# Side-chain preferences of a nanobody against a NUDIX domain protein

The starting design is a 121-residue nanobody modelled against a NUDIX domain-containing protein from Bacillaceae.

Target: MKNPFHHLARAVFINENKILLAQAKGDTNTFLPGGHVEFGESANETLKREIQEEMGIDCAPDHFLGLIEHKWEKKGILHCEINQLFEVKSSELSLDINPPSCEPHLSFFGVV

Starting nanobody: QVQLVESGGGLVQAGGSLRLSCAASGYTDSIILMGWFRQAPGKEREGVAAMLISNDRTLYADSVKGRFTISRDKGKNTVYLQMDSLKPEDTATYYCAAYAPEPGYKSDYHWGQGTQVTVSS

Here is the predicted structure of the unmutated complex.
Amino acid sequence: MKNPFHHLARAVFINENKILLAQAKGDTNTFLPGGHVEFGESANETLKREIQEEMGIDCAPDHFLGLIEHKWEKKGILHCEINQLFEVKSSELSLDINPPSCEPHLSFFGVV
Amino acid sequence: QVQLVESGGGLVQAGGSLRLSCAASGYTDSIILMGWFRQAPGKEREGVAAMLISNDRTLYADSVKGRFTISRDKGKNTVYLQMDSLKPEDTATYYCAAYAPEPGYKSDYHWGQGTQVTVSS
Repeated sequence: MKNPFHHLARAVFINENKILLAQAKGDTNTFLPGGHVEFGESANETLKREIQEEMGIDCAPDHFLGLIEHKWEKKGILHCEINQLFEVKSSELSLDINPPSCEPHLSFFGVV
Repeated sequence: QVQLVESGGGLVQAGGSLRLSCAASGYTDSIILMGWFRQAPGKEREGVAAMLISNDRTLYADSVKGRFTISRDKGKNTVYLQMDSLKPEDTATYYCAAYAPEPGYKSDYHWGQGTQVTVSS
């Protein structure tokens, strides 16, 4: 295994002038909610699964926003990834307050 | 990889207008979001306006909504902030920011150097 290739799906939640970001506790970097597309899943299925796991809510993937390619190196190994981005809606999510997290190492918050 | 250069700041009377520009260069294909933050002395940096690059959807802080307009030039990686009806409270250093992927599934803001906006009463 010398050339990992990552297939990721990412959610863009926009509500009330805010966009939803996630952050691992102790990190300064943020990310869009989502994760790896698992074998046998579509990107939409991935987003529904990851959002349920991370925040405990149901969501509806909507418009496909595009695909972003990225390359990075970690411990001498080159990683390549593609990110499928979708606008995502949920009647269970408001960004007036920080959403709850079902992952103890993650926090979620809205950013203008 | 991504470099951001702001321009257009200056001194203006209350009620006046300024237009800020931010040119992005380098590897810009991965930019998800571009926008503007500001920081007044002694205060935390706050978001002002942002644009989702894929479909031009815009977001504004409540304090500037109706007065500031974010836009972009489709042929150039340049984002503008039109600031109308300026108030002394808008005085701050304004930073262009781009939100883009980083190593390890992460994303982060890339920042410009800042441009000073001073609104006198």

CDR1 and CDR2 rest on a largely hydrophobic strand surface that includes target Ile14, Ile19, Leu65 and Ile68. CDR3 runs along the target's Asp27–Phe31 loop and reaches its His6, His70 and Trp72. Numbering is sequential along each chain and follows no antibody scheme.

All structures and binding effects here are inferred by computation, not observed. Each variant is made from the template, the best design so far, and compared with it. Mutated residues always belong to the binder.

## CDR3 across the strands and loop

The first variant has phenylalanine in place of Pro101 and ranks far better. Proline packs only on target His70, whereas the aromatic ring also reaches Arg10, Ile68 and Asn83, probably filling space that was left open. This variant becomes the template.

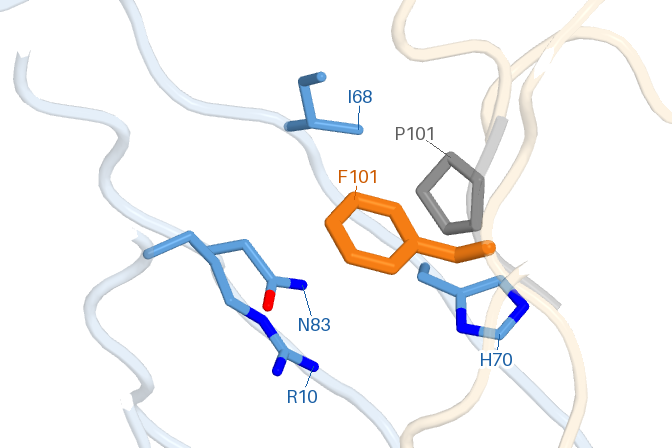
Phenylalanine in place of Pro101 beside target Arg10, Ile68, His70 and Asn83, with the old side chain gray, the new one orange and target residues blue. Here and below, any dashes link polar atoms that lie close in one sampled model; the text counts only contacts that most of the models share.

Glutamine in place of Tyr99, with aspartate in place of Ser107, ranks far worse. In the template, Tyr99 packs on target Leu21 and hydrogen-bonds to Thr30 and the Phe31 backbone, while the binder's Ser107 makes backbone bonds to the same loop. The variant cannot be placed reliably, so its contacts are unknown.

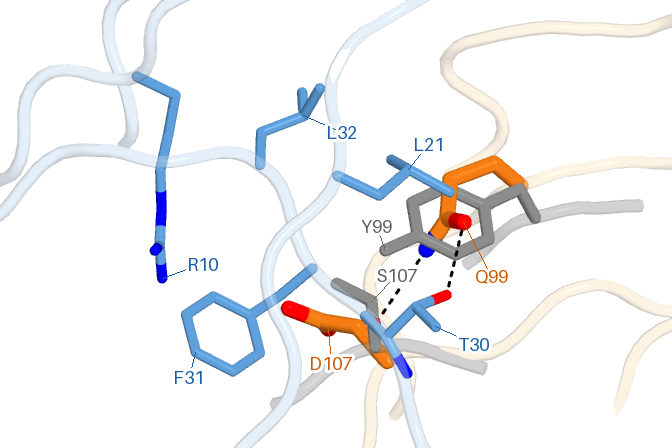
Glutamine at 99 and aspartate at 107, with target Leu21, Thr30 and Phe31.

Glycine in place of Tyr99 and asparagine in place of Asp108 are together predicted to be very harmful. Again the binding position is uncertain. Asp108 only grazes target Thr28 and Asn29, making loss of the tyrosine the likelier cause.

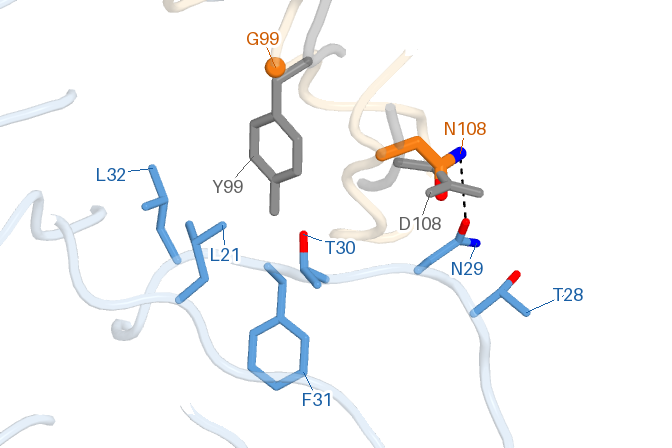
Glycine at 99 and asparagine at 108, with target Leu21, Thr28, Asn29 and Thr30.

With lysine in place of Tyr99 and glutamate in place of Lys106, the design ranks far worse and has no dependable placement. The template's Lys106 forms a salt bridge with target Asp27, which glutamate would be expected to repel. The three variants lacking Tyr99 suggest that its ring matters, although each carries a second mutation.

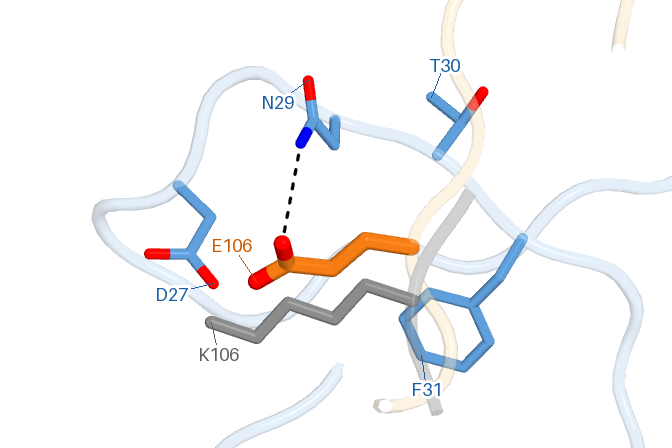
Glutamate in place of Lys106, with target Asp27 and Asn29.

## The three CDRs around His70, Leu65 and Trp72

A variant with leucine in place of Tyr27, glycine in place of Arg57 and leucine in place of Phe101 is predicted to bind worse. Position 27 loses its hydrogen bond to the target's Lys71 backbone and most of its contact with His70. Gly57 gives up packing on target Ile14 and a salt bridge with Glu87, and Leu101 no longer packs on Arg10 or His70. Any of these losses could contribute.

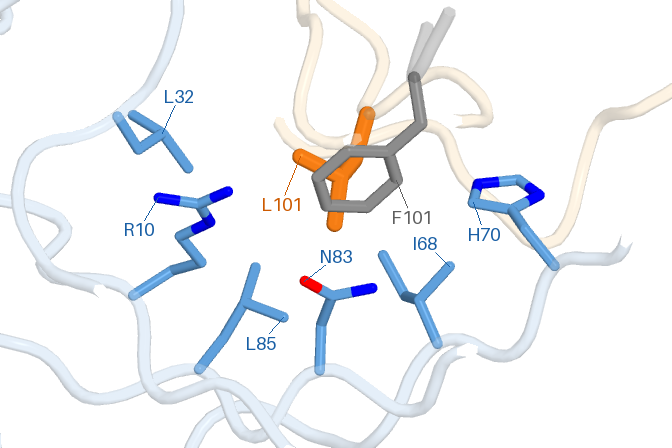
Leucine in place of Phe101, with target Arg10, Ile68, His70 and Asn83.

Serine in place of Tyr27, combined with threonine in place of Ser107, ranks worse. The short serine makes no lasting contact where tyrosine met target His70 and Lys71. Thr107 loses a bond to target Asn29 but adds bonds to Thr30, so the missing ring may be the greater cost.

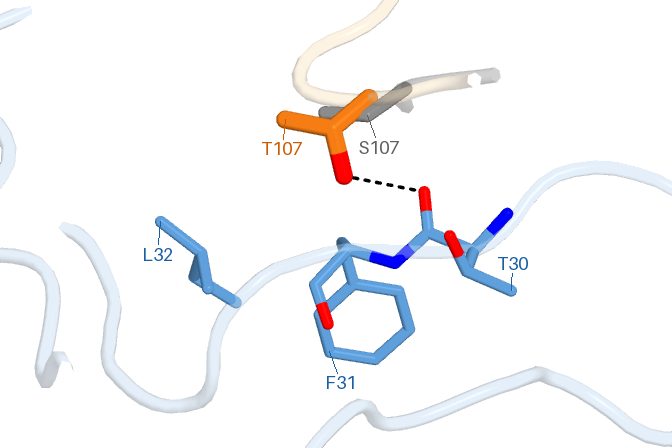
Threonine in place of Ser107, with target Thr30, Phe31 and Leu32.

Arginine in place of Ser54, serine in place of Gly104 and proline in place of Tyr105 give a design that ranks far worse. The binder shifts on the target. Arg54 keeps the hydrogen bond to the target's Leu65 backbone, and position 104 has little contact either way. Proline loses the tyrosine's packing on target His6, Leu8, His36 and Trp72, the most plausible source of the decline.

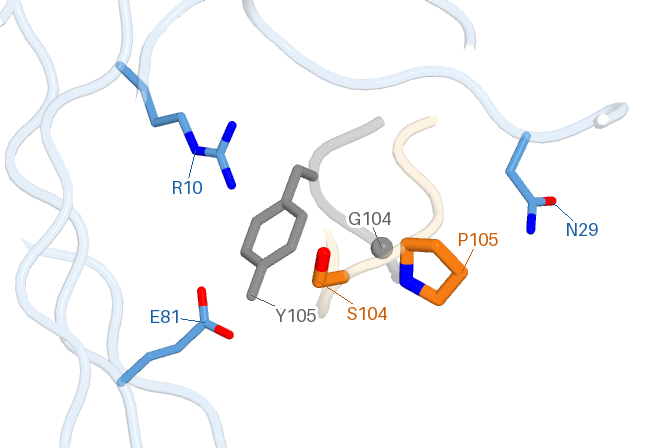
Proline at 105 and serine at 104, with the old binder laid onto the new pose near target Arg10, Asn29 and Glu81.

Alanine in place of Glu102 and valine in place of Pro103 are jointly predicted to be helpful. The glutamate hardly meets the target, while Ala102 makes a backbone hydrogen bond to its His70. Valine keeps proline's contact with target Trp72 and adds Lys74, suggesting a closer fit of the loop. Both mutations enter the template.

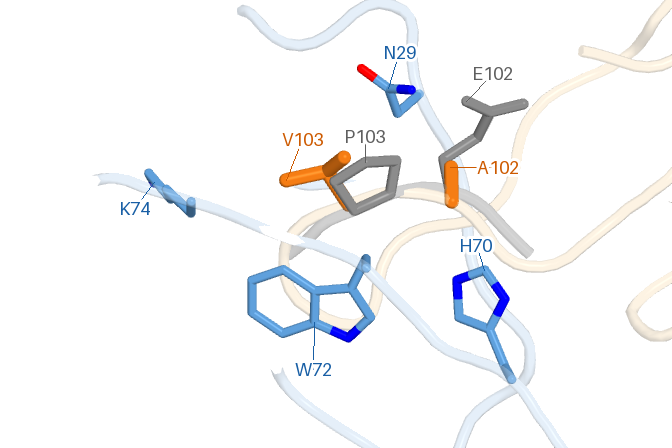
Valine at 103 and alanine at 102, with target His70, Trp72 and Lys74.

The variant with isoleucine in place of Ser54 and phenylalanine in place of Tyr105 ranks better. Ile54 trades a hydrogen bond for packing on target Leu65, Gly66 and Ile68, a nonpolar patch that should suit it. Phe105 loses the bond to target His6 but keeps the ring's packing and adds Glu81. Both are carried forward, their separate contributions unknown.

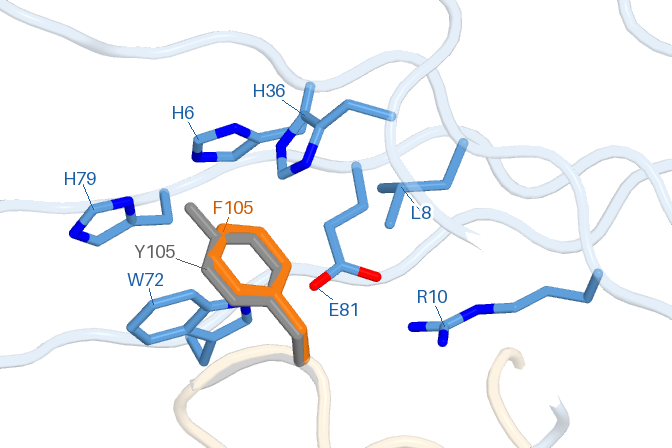
Phenylalanine in place of Tyr105, with target His6, Leu8, His36, Trp72 and Glu81.

## The Thr30 loop and neighboring strands

Glycine in place of Ser107 is predicted to be harmless, ranking about level with the template. The hydrogen bond to target Thr30 joins two backbones and survives removal of the side chain. The template keeps serine.

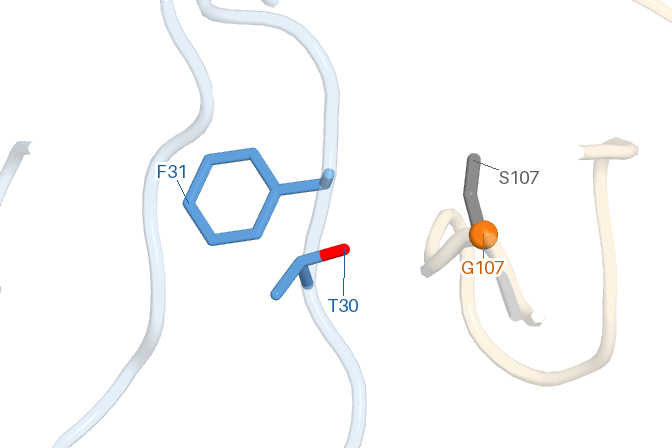
Glycine in place of Ser107, with target Thr30 and Phe31.

Isoleucine in place of Leu59, with tyrosine in place of Phe101, is predicted to bind worse. Ile59 keeps target Ile14 and Asn17 but loses Ile19. Tyr101 has the same partners as phenylalanine, so the contacts reveal no cost there, though its hydroxyl may be awkward to bury.

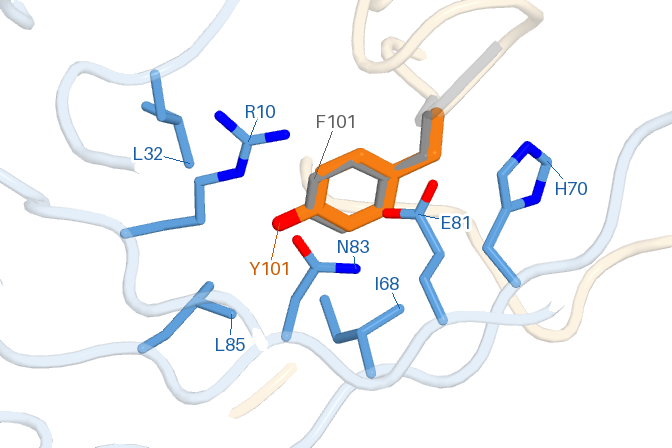
Tyrosine in place of Phe101, with target Arg10, Ile68, His70 and Asn83.

Combining tryptophan in place of Tyr99, glycine in place of Ser107 and glutamine in place of Asp108 gives a design that ranks better. Tryptophan retains packing on target Leu21 and a hydrogen bond to Thr30, and its broader ring also packs on Phe31 and Leu32. Gly107 was neutral alone and position 108 still only brushes the target, so the tryptophan is the probable contributor. All three join the template.

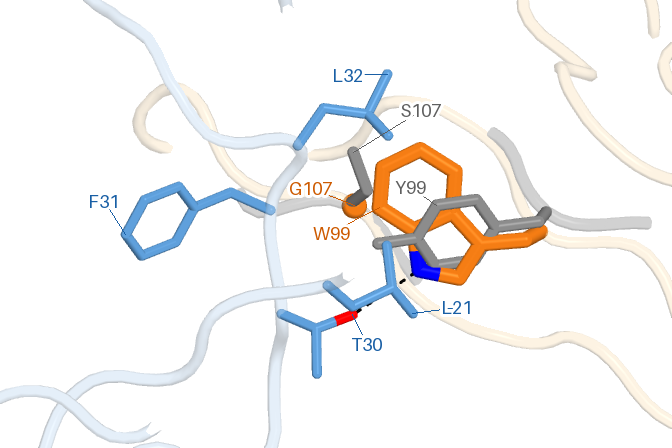
Tryptophan at 99 and glycine at 107, with target Leu21, Thr30, Phe31 and Leu32.

## CDR3 and CDR1 side chains along the interface

Proline in place of Phe105, with threonine in place of Gln108, ranks far worse. Position 108 remains peripheral. Proline loses all of the ring's packing and, having no amide hydrogen, may also be ill suited to the backbone bond with target Arg10, which disappears.

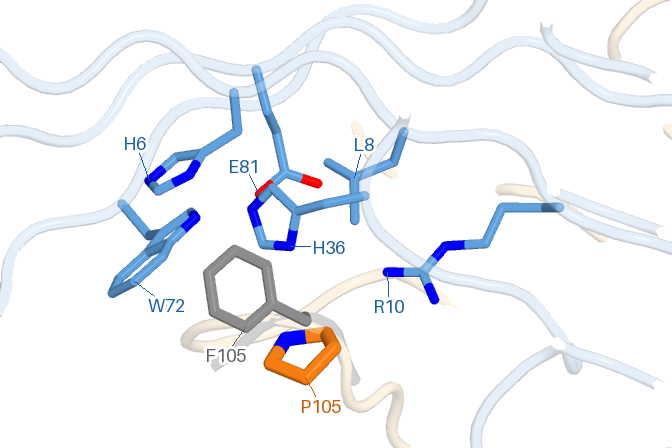
Proline in place of Phe105, with target His6, Leu8, Arg10, His36 and Trp72.

Proline in place of Thr58, glycine in place of Lys106 and serine in place of Gly107 are predicted to be very harmful as a set. Position 58 stays off the target, and Ser107 keeps the backbone bond to target Thr30. The clearest loss is the lysine's salt bridge to target Asp27 and its packing on Asn29 and Phe31, although proline could also distort CDR2.

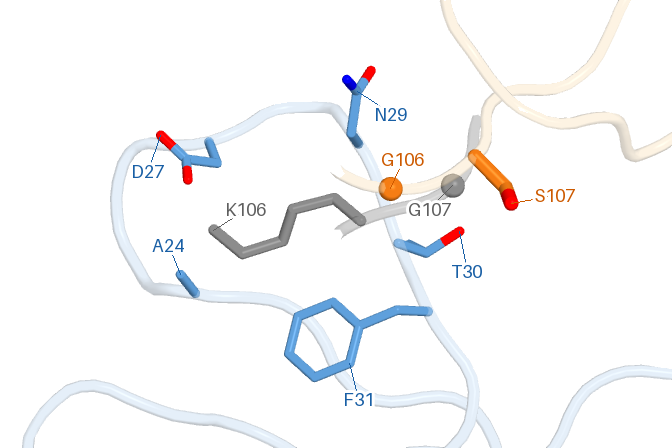
Glycine at 106 and serine at 107, with target Asp27, Asn29, Thr30 and Phe31.

On its own, tyrosine in place of Ile32 is predicted to bind worse. Isoleucine packs on target Ile68 and Leu85, whereas tyrosine lies against target Leu32. The binder's Trp99 also loses target Phe31 and Leu32, which suggests crowding between the two rings.

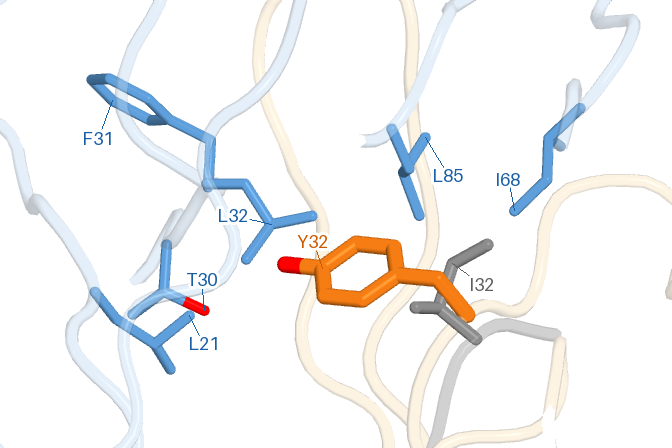
Tyrosine in place of binder Ile32, with target Phe31, Leu32, Ile68 and Leu85.

Arginine in place of Phe105 ranks worse. It still packs on target His6, Leu8 and His36 and keeps the backbone bond to Arg10, but loses Trp72 and Glu81. A flexible, charged chain apparently fills this site less well than an aromatic ring.

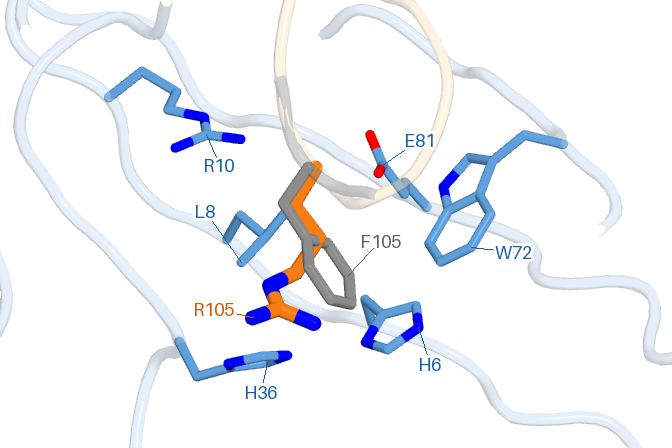
Arginine in place of Phe105, with target His6, Leu8, Arg10, His36, Trp72 and Glu81.

A variant carrying lysine in place of Ser30 and asparagine in place of Leu33 ranks far worse. Lysine packs on target His70 as serine does, while the polar asparagine nearly loses leucine's contact with target Ile19. These modest contact changes do not fully explain so large a decline.

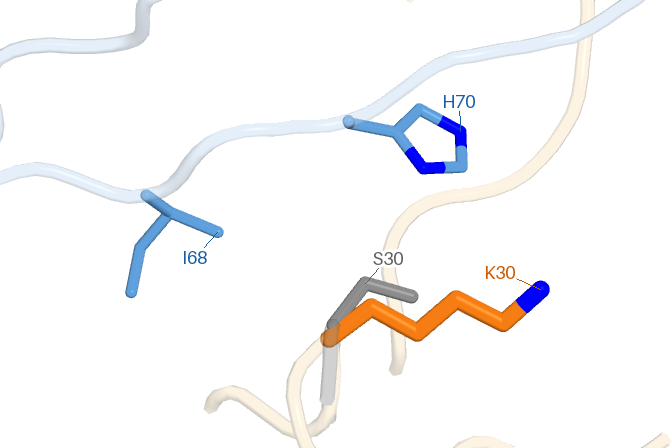
Lysine in place of binder Ser30, with target Ile68 and His70.

## What the target wants from a binder

The best design carries Ile54, Trp99, Phe101, Ala102, Val103, Phe105, Gly107 and Gln108. It ranks far better than the starting nanobody, and its interface is predicted with confidence.

Final nanobody: QVQLVESGGGLVQAGGSLRLSCAASGYTDSIILMGWFRQAPGKEREGVAAMLIINDRTLYADSVKGRFTISRDKGKNTVYLQMDSLKPEDTATYYCAAWAFAVGFKGQYHWGQGTQVTVSS

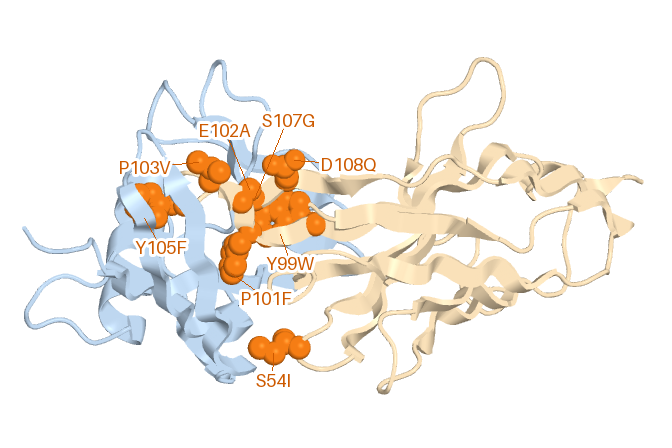
The final complex, with the target pale blue, the binder pale orange and side chains that differ from the start as orange spheres.

The predictions favor three aromatic anchors in CDR3: tryptophan at 99 against target Leu21, Phe31 and Leu32; phenylalanine at 101 against target Ile68, His70 and Asn83; and phenylalanine at 105 among target His6, Leu8, His36 and Trp72. They also favor lysine at 106 opposite target Asp27, and small nonpolar residues at 102 and 103. Position 107 binds through its backbone and accepts serine or glycine.

Outside CDR3, the modelled interface favors aliphatic side chains at binder positions 32, 33, 54 and 59, tyrosine at 27 beside target His70, and arginine at 57 paired with target Glu87. Most of these preferences rest on combined mutations and are correspondingly tentative. The predictions argue against removing the rings at 99, 101 or 105, losing the positive charge at 106, placing a polar residue at 33 or putting a bulky ring at 32.